# A minibinder for a lettuce GRF-type domain protein

The target is a GRF-type domain-containing protein from Lactuca, and the sequence shown may be a single domain of it. Its binding site runs along a largely hydrophobic helical stretch and takes in neighbouring strands and loops.

Target sequence: MVICTCGSVAVRVTSWTDLNPGRRFWSCARNGRSCPFLGWVDDLMCHRAVDVIPGLLRRMNNVQMMLIQARADVVKLKWMLILSWFFFFRLYTYALSSSWIWGCIWNIGMEWKELRPFIKDWNGMSCVHLSKIGME

Starting binder sequence: GAHFHHFEHHLSRQKNLPPAARRNMRLVQAMLDYLARLRRELRAEGLSERQLAQVDRLFDELIARFEASRERQLSVRQ

The two are predicted to dock like this:
Amino acid sequence: MVICTCGSVAVRVTSWTDLNPGRRFWSCARNGRSCPFLGWVDDLMCHRAVDVIPGLLRRMNNVQMMLIQARADVVKLKWMLILSWFFFFRLYTYALSSSWIWGCIWNIGMEWKELRPFIKDWNGMSCVHLSKIGME
Amino acid sequence: GAHFHHFEHHLSRQKNLPPAARRNMRLVQAMLDYLARLRRELRAEGLSERQLAQVDRLFDELIARFEASRERQLSVRQ
Repeated sequence: MVICTCGSVAVRVTSWTDLNPGRRFWSCARNGRSCPFLGWVDDLMCHRAVDVIPGLLRRMNNVQMMLIQARADVVKLKWMLILSWFFFFRLYTYALSSSWIWGCIWNIGMEWKELRPFIKDWNGMSCVHLSKIGME
Repeated sequence: GAHFHHFEHHLSRQKNLPPAARRNMRLVQAMLDYLARLRRELRAEGLSERQLAQVDRLFDELIARFEASRERQLSVRQ
């Protein structure tokens, strides 16, 4: 157990610098302005490891960022598809409702136009005309 | 047997995956294979027992971190 000069217990922290990749050191838990570097936990890594690990870490970070971006893109596409389906469904039902309303207005107007002449003839000979229309 | 049935189940689910998801899975596996190869190369450098423990500890940590990230990104049940 390593104790900082400030009295706090030190913790092990991994360095990811180019000179000390993956090398653990003691760090003060308070990490105050006057807390000194407490030394290394691990020895220097072998020369080959120092040469290759920084490049490895960069490559791993790039792959992780690519995966995060791809997941975010999938979420965005899912929301775009949901919204498109909602708009399509709403446009379809609105168009259908408008078609029915237009059809009802048209039919009411047609029935009124066809009935006006025959109402005028109600008291007489137009009974034959109404019966003829009803038979067709 | 189990290998054939497991493979057929995997292929069925994979057919529903977009091409980008399949590329991501291959990329992740290639990265894990690269880590394993590099670990073997470092272990072959004639290191002391202490240096070998240091290398193994480092790669265990890297692999564990990457596999946790892989499962979060690839275990999205679409």

The 78-residue binder faces this site mainly with its helices 2 and 3. All structures and outcomes here are computed rather than measured, with each effect judged by comparing predicted interfaces. Every candidate makes one change to the parent, meaning the best design so far, and is compared with it.

## The middle of the target helix and its surroundings

What happens when binder Leu27 is changed to Trp?

Prediction: The candidate ranks worse, so the parent stays. Leu27, on helix 2, rests against target Met66. With Trp, the binder cannot be placed reliably, leaving no new contacts to interpret. The broad indole ring may be too bulky for this spot.

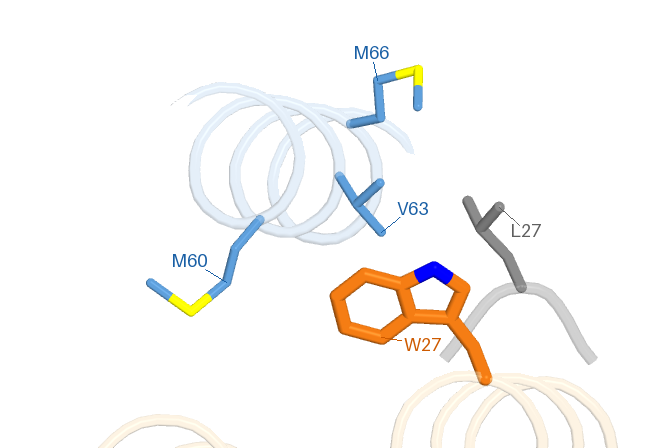
Binder Leu27 to Trp, with the old side chain in gray, the new one in orange, and target Met60, Val63 and Met66 in blue. Throughout, dashed lines are the polar contacts of just the one model drawn; a bond that most other predictions lack is treated as absent in the text.

How does changing binder Arg57 to Phe affect the interface?

Prediction: The modelled interface deteriorates. Arg57, on helix 3, lies against the similarly charged target Arg24 but also forms a salt bridge with target Asp42. The Phe candidate has no dependable pose, which suggests that the salt bridge is worth more than relief from the repulsion.

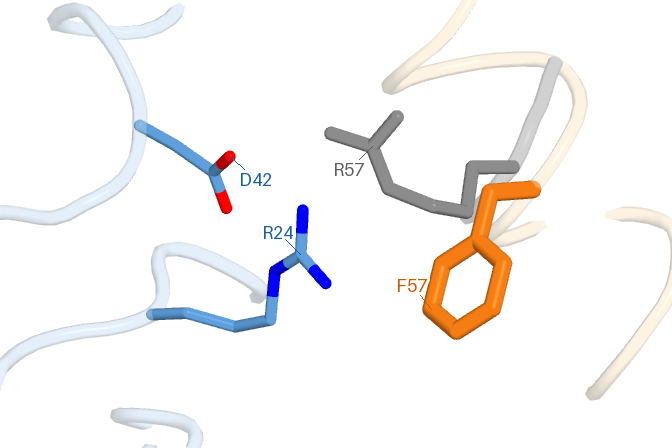
Binder Arg57 to Phe, beside target Arg24 and Asp42.

What follows from changing binder Leu62 to Ile?

Prediction: This candidate comes out behind. Leu62, on helix 3, contacts target Met60, whereas the Ile complex is too uncertain to read. The two side chains are the same size, but Ile branches next to the backbone, which may suit the helix or its packing less well.

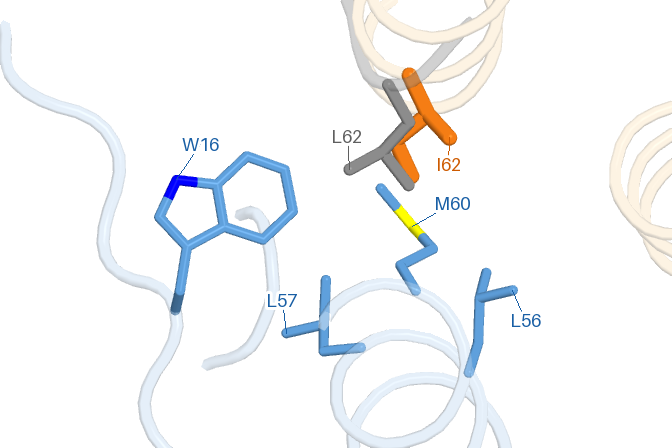
Binder Leu62 to Ile, among target Trp16, Leu56, Leu57 and Met60.

## From target Cys46 to Gln64

What does changing binder Leu38 to Gly do?

Prediction: The ranking is about the same, and the parent is kept. Leu38, on helix 2, meets target Leu56, while Gly has no lasting contact. Binder Leu35 also loses target Leu56, and binder Arg72 loses a backbone hydrogen bond with target Arg71. Binder Leu42 gains packing against target Val52 and Ile53, which may compensate.

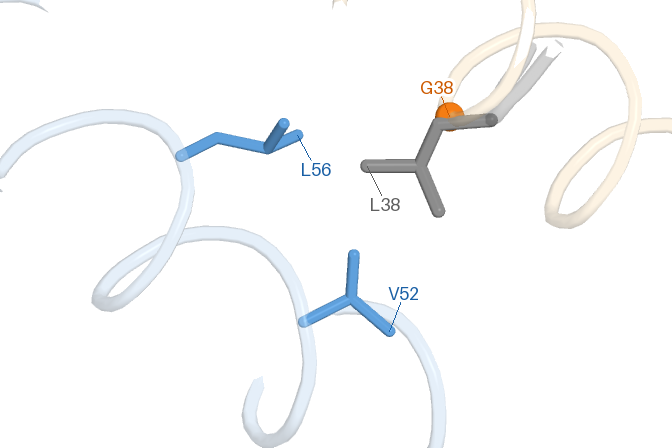
Binder Leu38 to Gly, near target Val52 and Leu56.

How does the binder fare with Gln51 changed to Val?

Prediction: It ranks far worse. Gln51, on helix 3, only grazes target Cys46, yet the Val candidate has no trustworthy placement. So faint a contact does not explain the result, although the low helix propensity of Val could contribute.

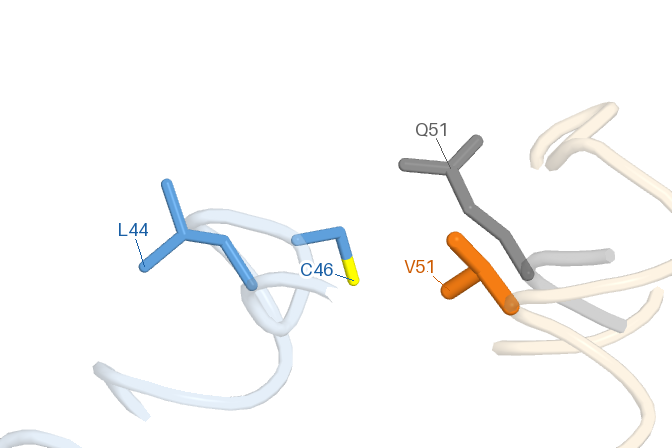
Binder Gln51 to Val, next to target Leu44 and Cys46.

What is the effect of changing binder Glu45 to Trp?

Prediction: The change is predicted to be very harmful. Glu45, at the end of helix 2, lies against target Arg48, and with Trp the arrangement of the chains becomes uncertain. An acidic side chain probably suits this positive neighbour better than a large neutral ring does.

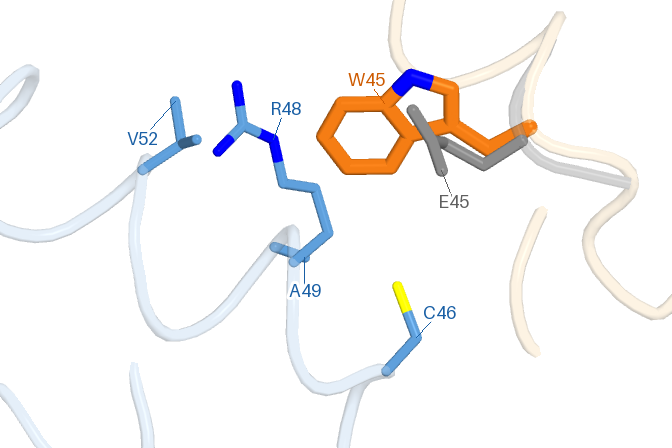
Binder Glu45 to Trp, with target Cys46, Arg48, Ala49 and Val52.

Where does changing binder Arg65 to Thr leave the design?

Prediction: It falls behind the parent. Arg65, on helix 3, just brushes target Asn61 and Gln64, and Thr yields no reliable complex. These contacts say little about the loss. Thr branches beside the backbone and may make the helix less stable.

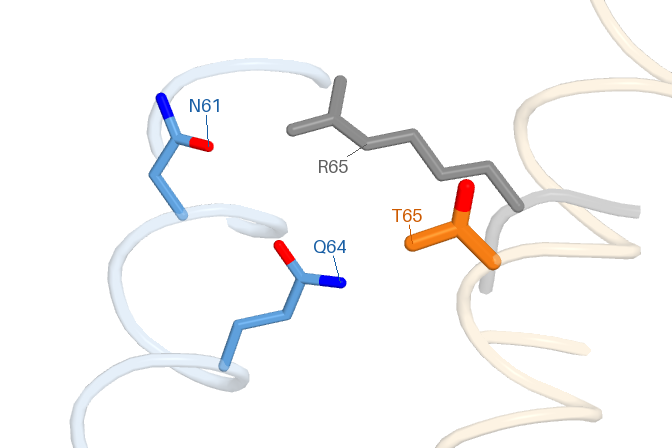
Binder Arg65 to Thr, near target Asn61 and Gln64.

What happens when binder Leu35 is changed to Trp?

Prediction: The modelled interface deteriorates sharply. Leu35, on helix 2, sits against target Leu56, as do binder Tyr34, Leu38 and Phe59. No convincing pose emerges with Trp, perhaps because this crowded hydrophobic cluster has no room for it.

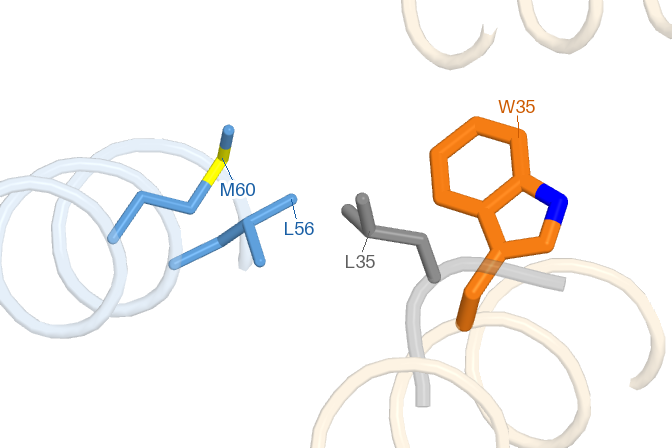
Binder Leu35 to Trp, with the candidate laid onto the parent's pose beside target Leu56 and Met60.

What follows from changing binder Leu38 to Phe?

Prediction: The candidate ranks worse, and the starting design remains the parent. Leu38 contacts target Leu56, but the contacts of Phe cannot be assigned with confidence. Since Gly is tolerated here, excess bulk seems to matter more than lost packing.

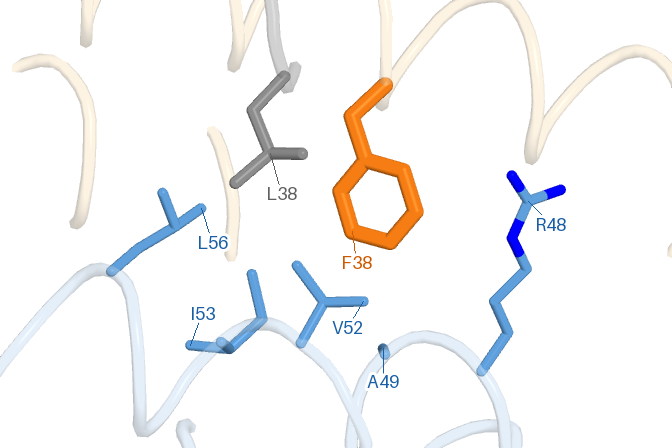
Binder Leu38 to Phe, among target Arg48, Ala49, Val52, Ile53 and Leu56.

## Around target Leu67 and Val74

What does changing binder Arg70 to Ala do?

Prediction: The candidate comes out ahead and becomes the parent. Arg70, on helix 3, has no consistent contact with the target, and Ala only skims target Leu67. That hardly explains the gain. Ala favors helices, and removing a long charged side chain near a hydrophobic surface may also help.

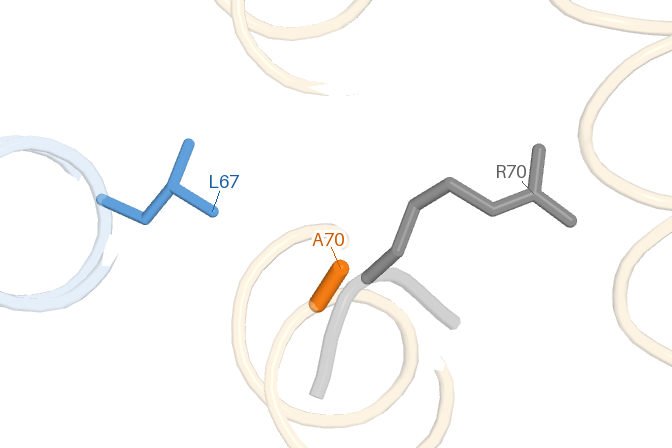
Binder Arg70 to Ala, beside target Leu67.

How does the binder fare with Asn24 changed to Ser?

Prediction: It ranks about level with the parent, so Asn stays. Asn24, on helix 2, leans on target Leu67, while the shorter Ser scarcely reaches target Leu67 and Ala70. Close packing at this position appears to be dispensable.

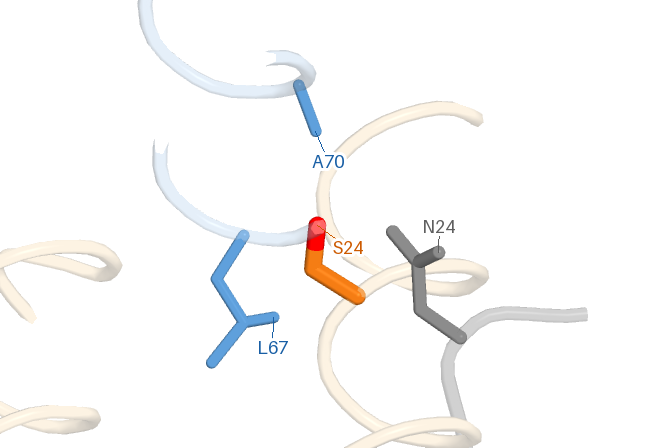
Binder Asn24 to Ser, near target Leu67 and Ala70.

What is the effect of changing binder Arg77 to Tyr?

Prediction: The modelled interface improves, and Tyr77 is carried forward. Arg77, at the end of helix 3, has no stable partner on the target, whereas Tyr settles against target Val74. Binder Val76 also gains contact with that valine and a backbone hydrogen bond with target Lys78. The ring plausibly anchors this end of the helix by covering a hydrophobic patch.

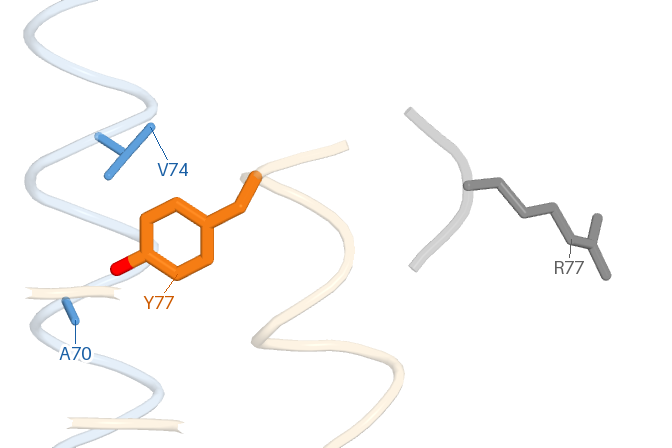
Binder Arg77 to Tyr, with the old binder laid onto the new pose beside target Ala70 and Val74.

## Binder helix 3 along the target helix

Where does changing binder Phe66 to His leave the design?

Prediction: The ranking hardly moves, and Phe is retained. In the parent, Phe66 lies against target Met60 and Val63, while the smaller, more polar His touches them only lightly. Full hydrophobic contact seems unnecessary here, at least when a ring remains.

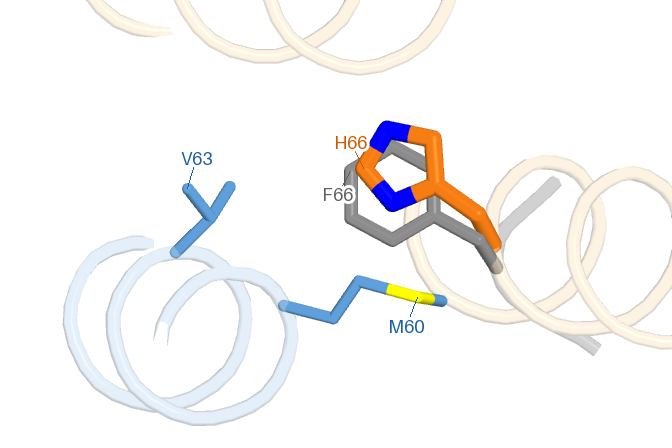
Binder Phe66 to His, facing target Met60 and Val63.

What happens when binder Leu62 is changed to Met?

Prediction: The change is predicted to be harmless but brings no clear gain, so Leu stays. Leu62 now contacts target Trp16 and Met60, and Met adds target Leu56 and Leu57. Binder Leu35, Leu58 and Glu61 also reach target Met60, Gly22 and Trp16, respectively. Like Leu and unlike Ile, Met is unbranched next to the backbone, which may be why it fits.

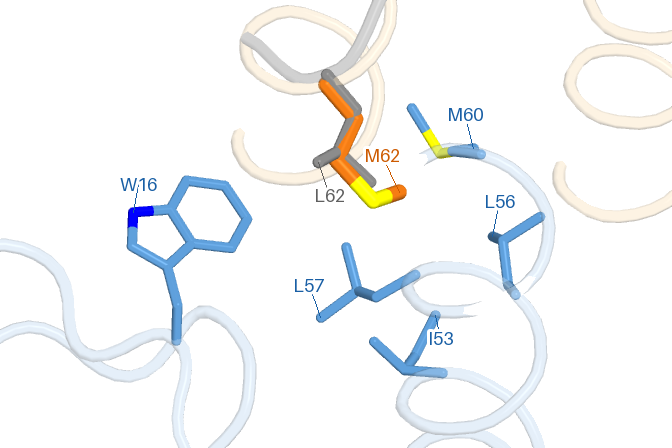
Binder Leu62 to Met, among target Trp16, Ile53, Leu56, Leu57 and Met60.

How does changing binder Ser69 to Asn affect the interface?

Prediction: It makes little difference, and the parent stands. Ser69 has a glancing contact with target Gln64, and Asn is similarly marginal against target Gln64 and Leu67. Neither small polar residue appears to contribute much to the interface.

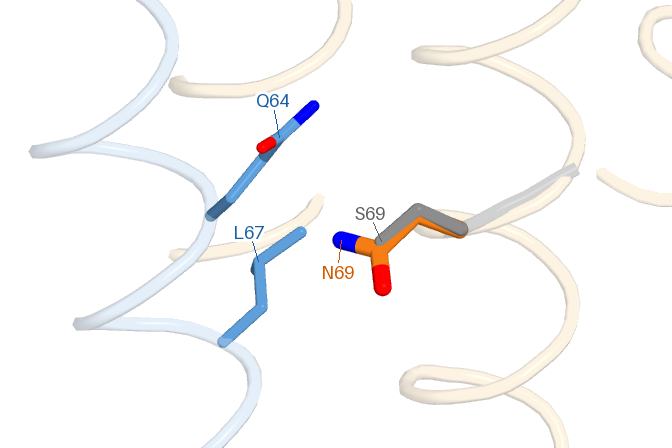
Binder Ser69 to Asn, near target Gln64 and Leu67.

What follows from changing binder Gln73 to Met?

Prediction: The candidate roughly ties with the parent and is not adopted. Gln73 rests on target Leu67 and Ile68. Met keeps both and extends to target Arg71, but binder Ser75 loses its hydrogen bond to that arginine. The gain and the loss may cancel.

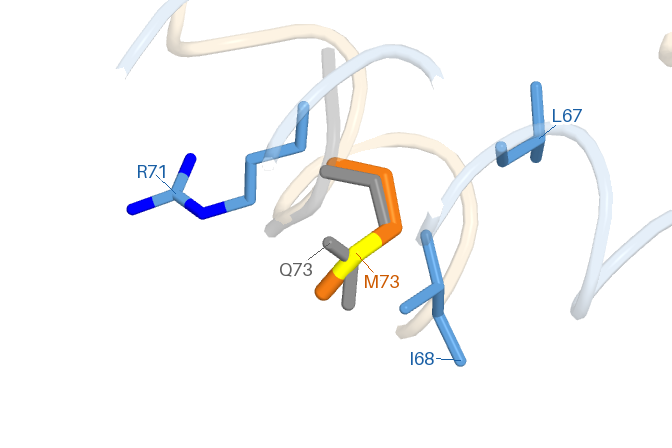
Binder Gln73 to Met, with target Leu67, Ile68 and Arg71.

## The target loops at Trp16 and Cys46

What does changing binder Glu61 to Tyr do?

Prediction: The modelled interface ranks about the same, so Glu remains. Glu61, on helix 3, is only just in reach of target Thr14 and Trp16, while Tyr packs against the tryptophan. Binder Leu35 gains target Met60, and binder Leu62 gains target Leu57. Aromatic rings are natural partners, and the contacts do not explain why the extra packing brings no advantage.

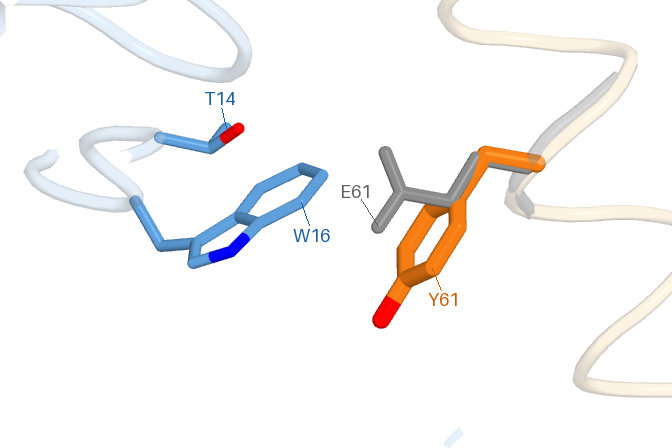
Binder Glu61 to Tyr, beside target Thr14 and Trp16.

How does the binder fare with Leu58 changed to Ala?

Prediction: It ranks better and becomes the parent. Leu58, on helix 3, contacts target Trp16, Met45 and Ile53, and Ala keeps only Trp16. However, binder Glu61 now packs against target Thr14 and hydrogen-bonds to it, while binder Leu35 reaches target Met60. The smaller side chain may let the helix settle closer, bringing its neighbours into play.

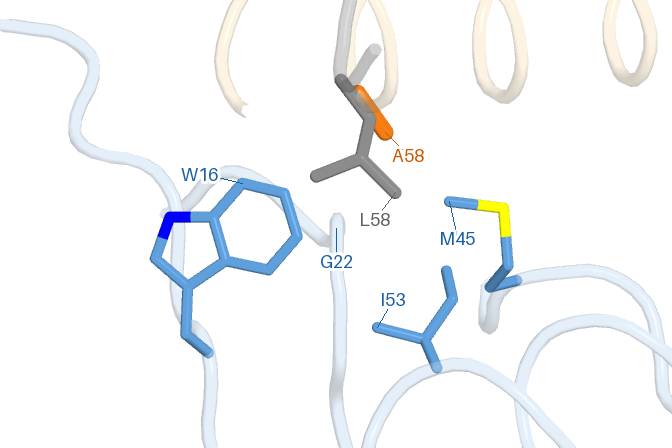
Binder Leu58 to Ala, among target Trp16, Gly22, Met45 and Ile53.

What is the effect of changing binder Leu47 to Met?

Prediction: The change is essentially neutral, and Leu is kept. Either residue contacts target Cys46 from the loop between helices 2 and 3. With Met, binder Glu45 gains a salt bridge to target Arg48, while binder Leu42 loses target Val52. Both hydrophobic side chains seem adequate here.

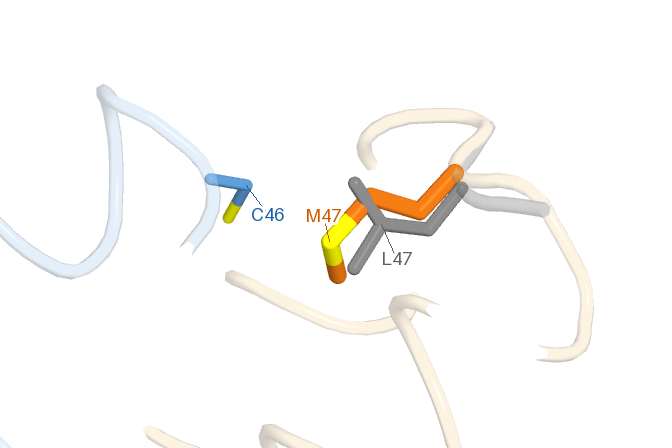
Binder Leu47 to Met, next to target Cys46.

## The whole interface

The best design combines Arg70 to Ala, Arg77 to Tyr and Leu58 to Ala. It ranks far better than the start, and its interface is predicted with confidence, although whether it really binds is unknown.

Final binder sequence: GAHFHHFEHHLSRQKNLPPAARRNMRLVQAMLDYLARLRRELRAEGLSERQLAQVDRAFDELIARFEASAERQLSVYQ

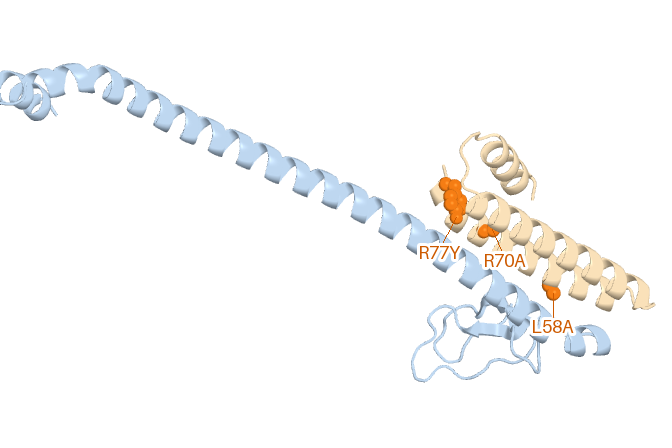
The final complex, with the target in pale blue, the binder in pale orange, and the changed binder side chains Ala58, Ala70 and Tyr77 as orange spheres.

The predictions favor a binder that lays a hydrophobic face along the target helix. At its centre, binder Met31, Tyr34, Leu35, Phe59 and Leu62 cover target Leu56 and Met60. Binder Leu27 and Val28 continue the face over target Met66 and Leu67, and Val76 with an aromatic Tyr77 extends it to target Val74. Position 62 accepts Leu or Met, while Ala is preferred to Leu at 58 and to Arg at 70.

Toward the target's strands and loops, the favored design is more polar. Binder Arg50 and Arg57 pair with target Asp43 and Asp42, and binder Gln54 hydrogen-bonds to the backbone of target Asp43. Binder Glu61 hydrogen-bonds to target Thr14 and Trp16, and binder Glu45 lies beside target Arg48.

The predictions argue against Trp at binder positions 27, 35 and 45, and against Phe at 38 and 57. They also disfavor the side chains branched next to the backbone that were tried in helix 3: Val at 51, Ile at 62 and Thr at 65. Extra contacts alone do not ensure a better ranking, and the modelled interface appears to do best with side chains that fit the available space and support the binder's helices.